# Designing a minibinder against a Paenibacillus MerR regulator

The target is a MerR family transcriptional regulator from Paenibacillus, possibly just one domain of the full protein. Its binding site spans helices and loops, mixing aromatic and aliphatic side chains with polar and positively charged ones.

Target sequence: MALRPADIARKLNISTSSLRHYEEWGLIPPVERSSNGYRIYTDLHVAYFECIRAMADGFGLLLTAEVLKNLQANQVGLAFWVVNEAQSSLHKEKIVFEETIKMIRETPPEAQRRNLTMKDIAKETGIPTTTIRYWEKVGLLSIPRSSDNNYRMFDQDHIRQIRVVHALKTSPYVYTYSLNGIKEIIQGLDFNDADKIKKISLDYQNHLDRINQLQMKGVRYLYRLCELLELVS

The starting design is a helical minibinder of 74 residues: SELEKVIEEYKQALALAKALGVKEEKFYERVYKEAKMSIKLAKDEDPEKAKEYLKDFKDSLKELIAEVKEAQAQ

Predicted structure:
Amino acid sequence: MALRPADIARKLNISTSSLRHYEEWGLIPPVERSSNGYRIYTDLHVAYFECIRAMADGFGLLLTAEVLKNLQANQVGLAFWVVNEAQSSLHKEKIVFEETIKMIRETPPEAQRRNLTMKDIAKETGIPTTTIRYWEKVGLLSIPRSSDNNYRMFDQDHIRQIRVVHALKTSPYVYTYSLNGIKEIIQGLDFNDADKIKKISLDYQNHLDRINQLQMKGVRYLYRLCELLELVS
Amino acid sequence: SELEKVIEEYKQALALAKALGVKEEKFYERVYKEAKMSIKLAKDEDPEKAKEYLKDFKDSLKELIAEVKEAQAQ
């Protein structure tokens, strides 16, 4: 039975313009037109729409598009490896963040340093001075200057901030970690308040867990679509 | 529209970033591609989310422009 765009949009809780965007982007099979020029969607098109909606929340639209274009090119193996790489990257992000928080919490009080230079910071963190200056320029860091010689005066909390910025900037989930998102996390940090560090760590871990669950839902719908296309056994 | 202006500005800044060898240009290219799609979908489905995405996209553009200017000064 031919399916009208409005019925599909209502079923999937999306707009009819979204269906047209998916078509324009090449994410679904060719759409036939009625004698009056109206689009005619099939049950296969609906399965594609369902897959796009299920995958986008956990993988993003760009990766979802790559996967579906590979399916349409009969390249299911490549599509699955693209998904696998994305899941591997999420796992690496989880590990990097956990290590960063552990390092921040385990820095002993006797290691608290003051009046460190930019050179000292770059040596300790391994992060280039140009990158650190850039982060200051865009508001990710705020380093006081000496009234005597106008040199930057870094302390132990600035090292901790730099390490958190570095961990967040290496995230593969670009639309989740905008400049504003990173600033909000840094503004909420208080390295002298263990409860605040614990809360930020828990919030971020919950965020990664949610993404992981959304990715698993996306994989379920991807595999269902592949069964309908007879691309898997 | 405001989105179309940002898209064009971002496209131009990204082209300069690629030509100048800006360190994180591949990251910005992914942001550009993802934001174009996600903002267009959100405008009709969740206008408040679309405003948030557009703000984040604009902030990313400012960051990219700053990196381009720094590379030009070298």
């Amino acid at each position: 039975m031919a399916l009208r765009p409005a019925d599909i949009a209502r079923k999937l809780n999306i707009s009819t313009s979204s269906l047209r965007h998916y078509e324009e982007w090449g994410l679904i099979p060719p759409v036939e037109r009625s004698s009056n020029g109206y689009r005619i969607y099939t049950d296969l098109h609906v399965a594609y729409f369902e897959c796009i909606r299920a995958m986008a929340d956990g993988f993003g639209l760009l990766l979802t598009a790559e996967v579906l274009k590979n399916l349409q090119a009969n390249q299911v193996g490549l599509a699955f490896w693209v998904v696998n790489e994305a899941q591997s990257s999420l796992h690496k992000e989880k590990i990097v963040f956990e290590e960063t928080i552990k390092m921040i919490r385990e820095t002993p009080p006797e290691a608290q340093r003051r009046n460190l230079t930019m050179k000292d910071i770059a040596k300790e963190t391994g992060i280039p001075t140009t990158t650190i200056r850039y982060w200051e320029k865009v508001g990710l860091l705020s380093i006081p200057r000496s009234s005597d010689n106008n040199y930057r005066m870094f302390d132990q909390d600035h090292i901790r901030q730099i390490r958190v910025v570095h961990a967040l900037k290496t995230s593969p989930y670009v639309y989740t970690y905008s400049l504003n998102g990173i600033k909000e996390i840094i503004q909420g940090l208080d390295f002298n308040d263990a409860d605040k560090i614990k809360k930020i760590s828990l919030d971020y871990q919950n965020h990664l867990d949610r993404i992981n669950q959304l990715q698993m839902k996306g994989v379920r719908y991807l595999y269902r679509l592949c069964e309908l296309l007879e691309l898997v056994s | 529209s405001e989105l179309e202006k940002v898209i064009e500005e971002y496209k131009q800044a990204l082209a300069l970033a690629k030509a100048l060898g800006v360190k994180e240009e591949k990251f910005y290219e992914r942001v550009y591609k993802e934001a174009k799609m996600s903002i267009k979908l959100a405008k009709d489905e969740d206008p408040e989310k679309a405003k948030e995405y557009l703000k984040d996209f604009k902030d990313s553009l400012k960051e990219l422009i700053a990196e381009v200017k720094e590379a030009q000064a070298q």

All structures and binding outcomes here are computed predictions, with no affinity measurements behind them. Each round mutates the parent sequence, meaning the best design so far, and is compared with it.

## The backbone of target Leu61 and Leu62

Round 1 makes E34N in the binder's second helix, and predicted affinity is lower. In the parent sequence, Glu34 lies against target Gly60 and Leu61 and hydrogen bonds to the backbone of Leu61 and Leu62. A loop turns into a helix there, an arrangement that typically exposes backbone NH groups and suits a carboxylate.

The shorter, neutral Asn34 gives up these contacts and meets target Val174 as the binder shifts. Binder Lys23 and Glu24 find target Thr130 and Tyr134, respectively, but the salt bridges from binder Glu45 to target Arg53 and from binder Glu63 to target Lys169 break.

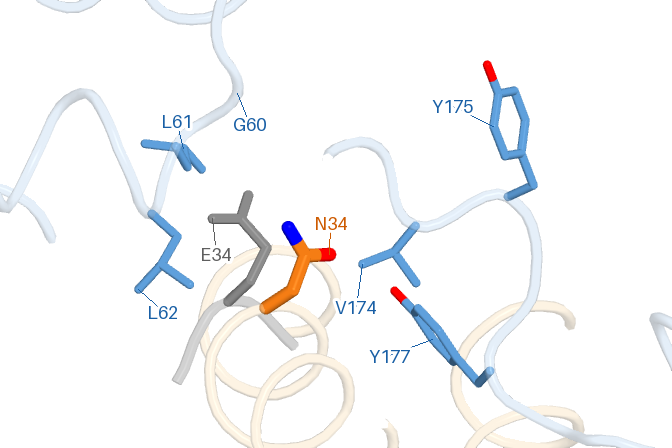
E34N is shown with the old side chain in gray, the new one in orange, and target residues including Gly60, Leu61, Leu62 and Val174 in blue. In every panel, a dashed line is a polar contact in that particular model; a bond that most other predictions lack is treated as absent in the text.

Round 2 tries E34Y/E63W, with far lower predicted affinity. Glu63, on the binder's third helix, normally rests on target Tyr134 while pairing with Lys169, so two engaged carboxylates give way to bulky rings. The variant cannot be placed reliably on the target, and the damage cannot be divided between the mutations.

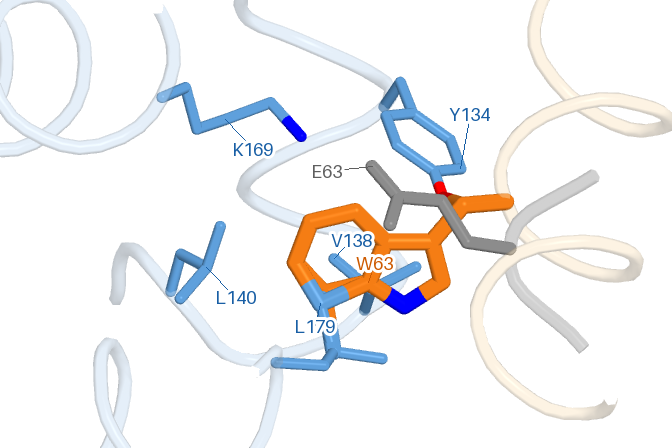
E63W is shown near target Tyr134, Lys169 and Leu179.

With E34A in round 3, predicted affinity is again far lower. No dependable binding pose emerges. Alanine's methyl group cannot accept hydrogen bonds, so losing the link to the target backbone is a likely cause.

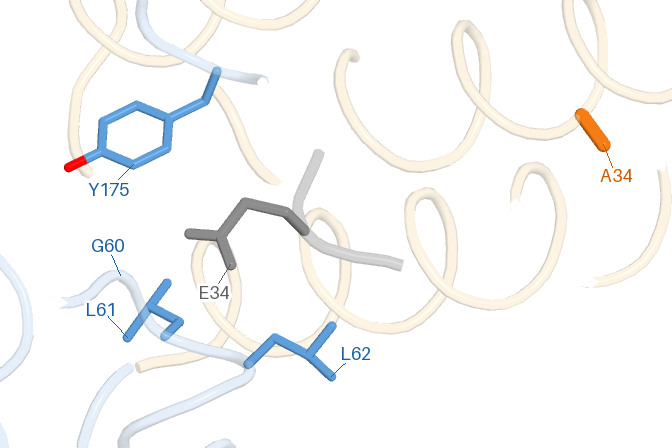
E34A is overlaid on the parent's pose beside target Gly60, Leu61, Leu62 and Tyr175.

Round 4 tests E34D, which also gives much lower predicted affinity. Aspartate keeps the negative charge but is one methylene shorter. The structure of the complex is uncertain, though the result suggests that the charge is of little use unless it can reach the target backbone.

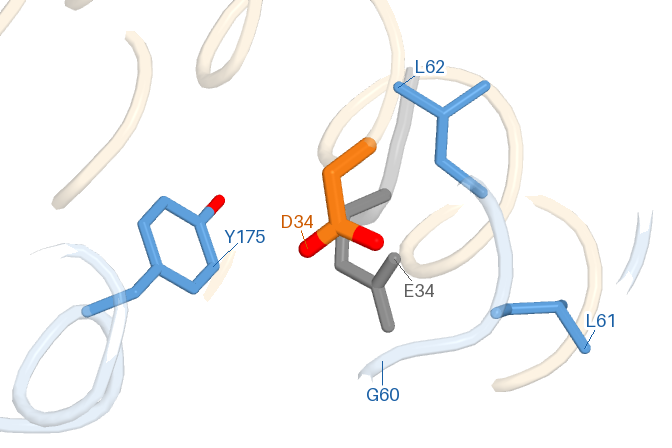
E34D appears with target Gly60, Leu61, Leu62 and Tyr175.

Round 5 combines E34D/E70Q, and predicted affinity is far lower than the parent's. Glu70, on the binder's third helix, only grazes target Thr130 beforehand, and the variant has no trustworthy pose. Since E34D alone causes a large drop, this says little about E70Q. The starting design remains the parent sequence.

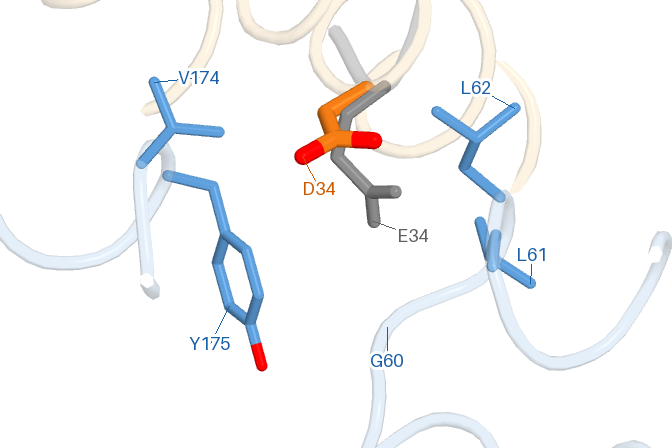
E34D is superimposed on the parent's pose near target Gly60, Leu61, Leu62, Val174 and Tyr175.

## The target's Tyr175 loop and Leu62 side chain

Round 6 introduces D56N on the third helix, and predicted affinity is higher. Asp56 touches target Ser178, whereas Asn56 touches both Ser178 and Tyr175. Binder Asp59 also gains contact with target Leu179. A neutral amide may be easier to tuck against this loop than a carboxylate, and it can donate hydrogen bonds as well as accept them. D56N is carried forward.

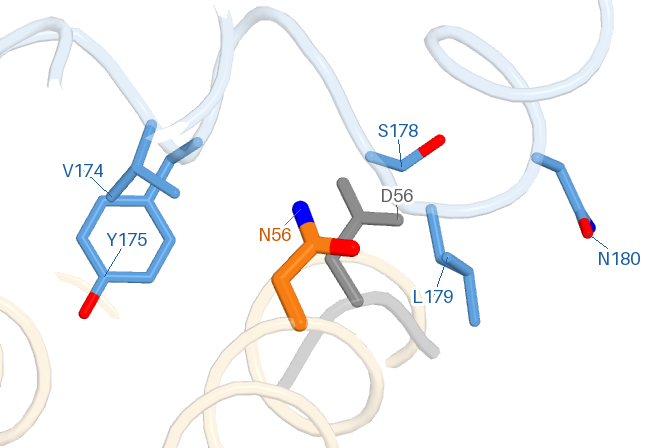
D56N is shown beside target Val174, Tyr175, Ser178, Leu179 and Asn180.

In round 7, K33L/F57L yields higher predicted affinity. Binder position 33 sits against target Leu62 before and after, and leucine plausibly makes a better hydrophobic partner than lysine. On the third helix, Phe57 only skims target Tyr175, and Leu57 has no consistent target contact.

Elsewhere, binder Lys40 picks up contact with target His21, while binder Asn56 eases away from target Ser178 and binder Glu67 loses a hydrogen bond to target Thr131. Neither mutation is tested alone, so the gain belongs to the pair. Both join the parent sequence.

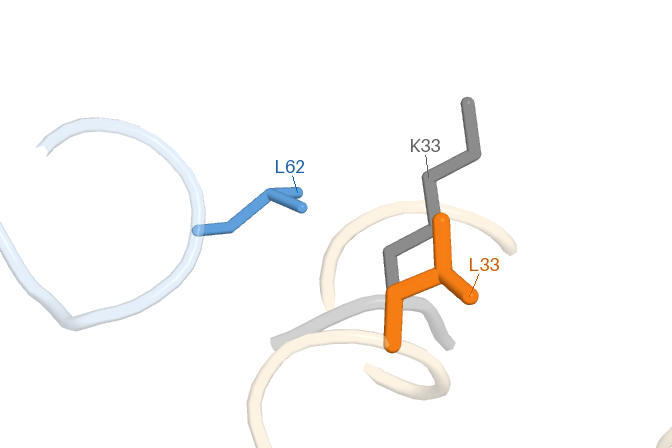
K33L is shown next to target Leu62.

## Target Tyr134 and Lys169

Round 8 makes E63Q, leaving predicted affinity about the same. Gln63 still leans on target Tyr134 but lacks Glu63's backbone hydrogen bond with that residue and its salt bridge to target Lys169. The charge pair apparently contributes little overall, perhaps because water competes for both partners. The parent sequence keeps Glu63.

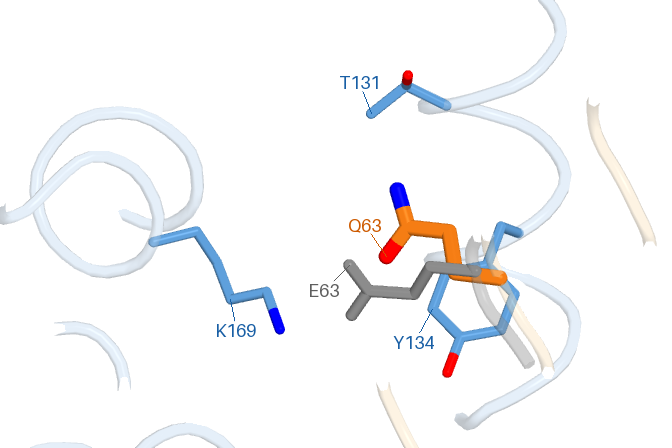
E63Q is drawn with target Thr131, Tyr134 and Lys169.

## The surface around target Trp25 and Leu61

For E34L/S38F in round 9, predicted affinity is far lower. Leucine cannot reproduce Glu34's hydrogen bonds to the target backbone, and phenylalanine adds a large ring where binder Ser38 just brushes target Leu61. Lost bonding and crowding are both possible, but there is no reliable pose to inspect and neither mutation is isolated.

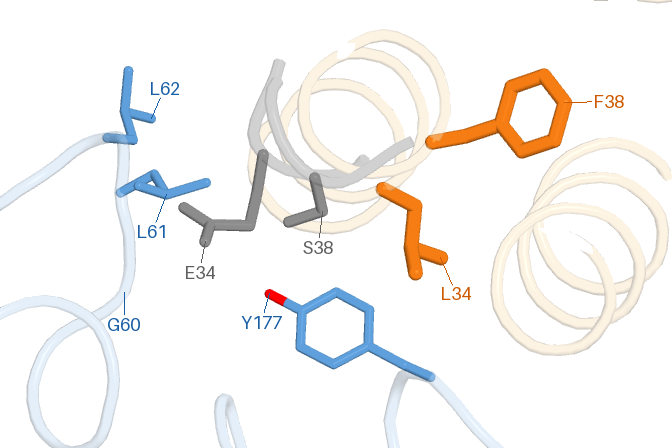
E34L/S38F is laid onto the parent's pose near target Gly60, Leu61, Leu62 and Tyr177.

Round 10 brings M37W and lower predicted affinity. Met37, on the second helix, nestles against target Trp25 and Leu61. Trp37 keeps those partners and reaches Leu62 and Ala65, while binder Arg30 and Glu34 gain packing with target Pro172 and Leu62, respectively. These added contacts do not explain the decline. Flexible methionine may simply fit with less strain than a rigid indole, and Met37 stays.

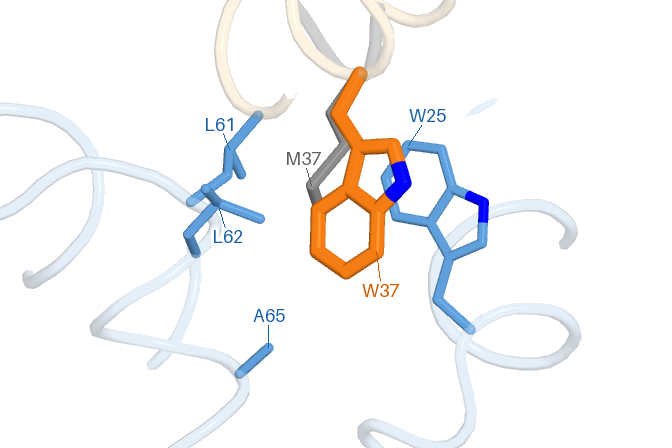
M37W appears among target Trp25, Leu61, Leu62 and Ala65.

Round 11 tests E34Q, and predicted affinity comes out lower. Gln34 preserves the hydrogen bonds to the backbone of target Leu61 and Leu62 and still touches Gly60, but loses packing against Leu61. Glutamine has glutamate's reach without its charge, so the series suggests that both matter, and Glu34 is retained. Why asparagine fares less badly than aspartate is unclear, although its shifted pose may offer some compensation.

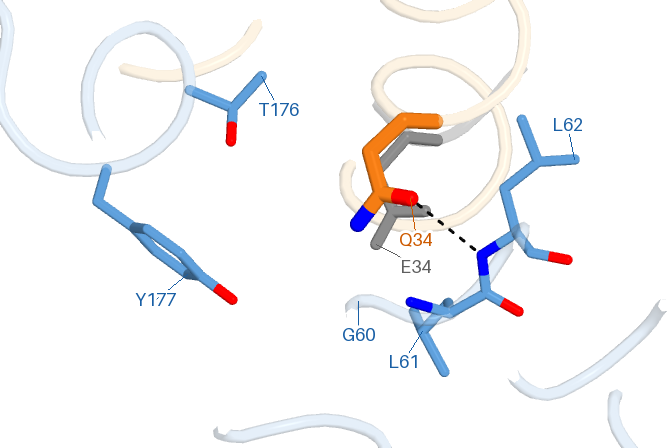
E34Q is shown with target Gly60, Leu61, Leu62, Thr176 and Tyr177.

## From target Thr130 to Leu179

Round 12 pairs F27W/D59W, and predicted affinity is essentially unchanged. Binder Phe27 makes only glancing contact with target Lys169 and Ser171, whereas Trp27 presses against Lys169 and hydrogen bonds to its backbone. Binder Asp59 lightly touches target Tyr134 and Leu179, and Trp59 settles onto Leu179. The cost of accommodating the large rings may offset the closer contacts. Neither mutation is kept.

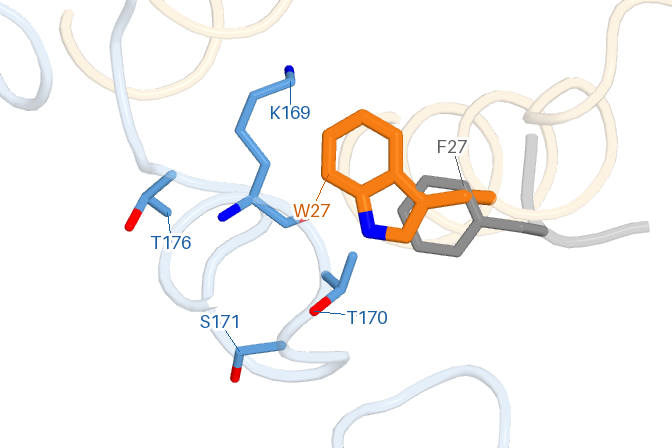
F27W is drawn beside target Lys169, Thr170, Ser171 and Thr176.

After A66V in round 13, predicted affinity holds roughly level. Ala66, on the third helix, contacts target Tyr134, while Val66 contacts Thr130 instead. This looks like an even exchange between small packing interactions, and the parent sequence keeps alanine.

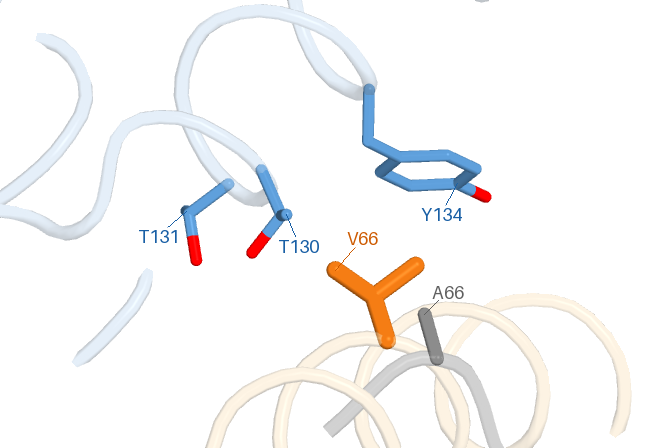
A66V is shown near target Thr130, Thr131 and Tyr134.

Round 14 makes L33I/N56A, for which predicted affinity is lower. Ile33 touches target Leu62 just as Leu33 does. Asn56 has only a light contact with target Ser178 in this parent, and Ala56 has no lasting contact at all. Either the missing amide or isoleucine's branching close to the helix backbone could be responsible, and the pair is discarded.

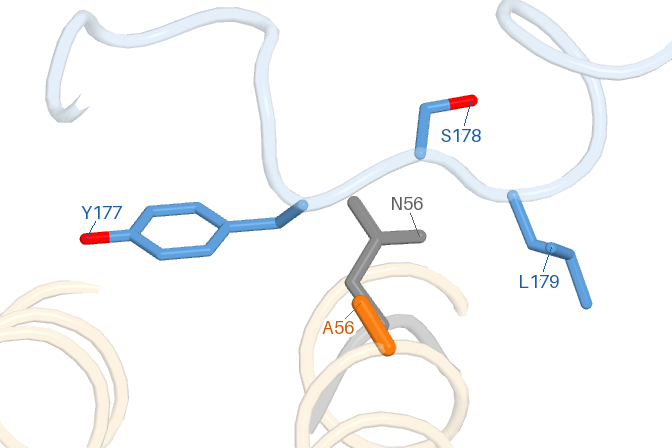
N56A appears beside target Tyr177, Ser178 and Leu179.

## The patch at target Tyr22 and Trp25

Round 15 introduces L41V on the second helix, and predicted affinity is higher. Leu41 contacts target Ser18, His21, Tyr22, Trp25 and Leu61. The smaller Val41 keeps the hydrophobic partners Tyr22, Trp25 and Leu61 while withdrawing from the more polar Ser18 and His21.

Binder Glu34 and Met37 now pack against target Leu62, and binder Glu45 gains a hydrogen bond to target Ser15. Trimming the side chain may let the whole helix seat more comfortably. L41V is kept.

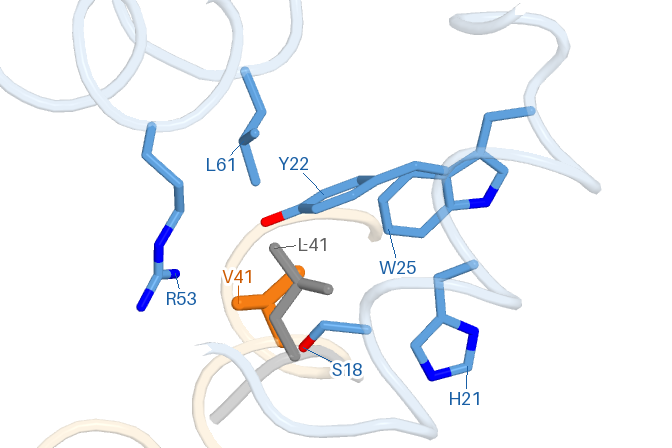
L41V is shown among target Ser18, His21, Tyr22, Trp25, Arg53 and Leu61.

## The whole interface

The best design carries K33L/L41V/D56N/F57L, and its predicted affinity is far higher than the starting design's, with a confidently modelled interface.

Final sequence: SELEKVIEEYKQALALAKALGVKEEKFYERVYLEAKMSIKVAKDEDPEKAKEYLKNLKDSLKELIAEVKEAQAQ

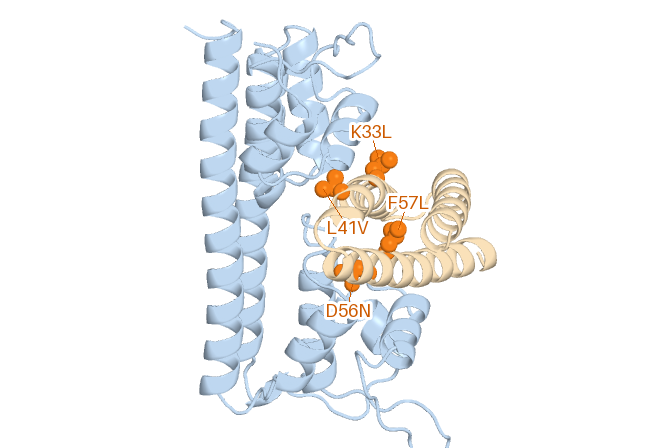
The final complex shows the target in pale blue and the binder in pale orange, with the side chains of K33L/L41V/D56N/F57L as orange spheres.

The predictions most clearly favor glutamate at binder position 34, where its length and charge appear to suit the backbone of target Leu61 and Leu62. Around it they favor moderately sized hydrophobic side chains: methionine at 37 against target Trp25 and Leu61, and valine at 41 against those residues and Tyr22. Leucine at 33, facing target Leu62, is favored together with leucine at 57. Further along the helix, binder Asp44 bonds to target Ser17 and binder Glu45 to target Ser15, Ser18 and Arg53, although neither position is tested by mutation.

On the third helix, the predictions prefer neutral asparagine to aspartate at 56, where the final design hydrogen bonds to the backbone of target Tyr175. Binder positions 27, 59, 63 and 66 look more permissive, accepting some substitutions without a predicted gain. The changes to avoid are replacing Glu34, even with a close chemical relative, and putting tryptophan at 37. On this target, a larger side chain with more contacts does not reliably bring higher predicted affinity.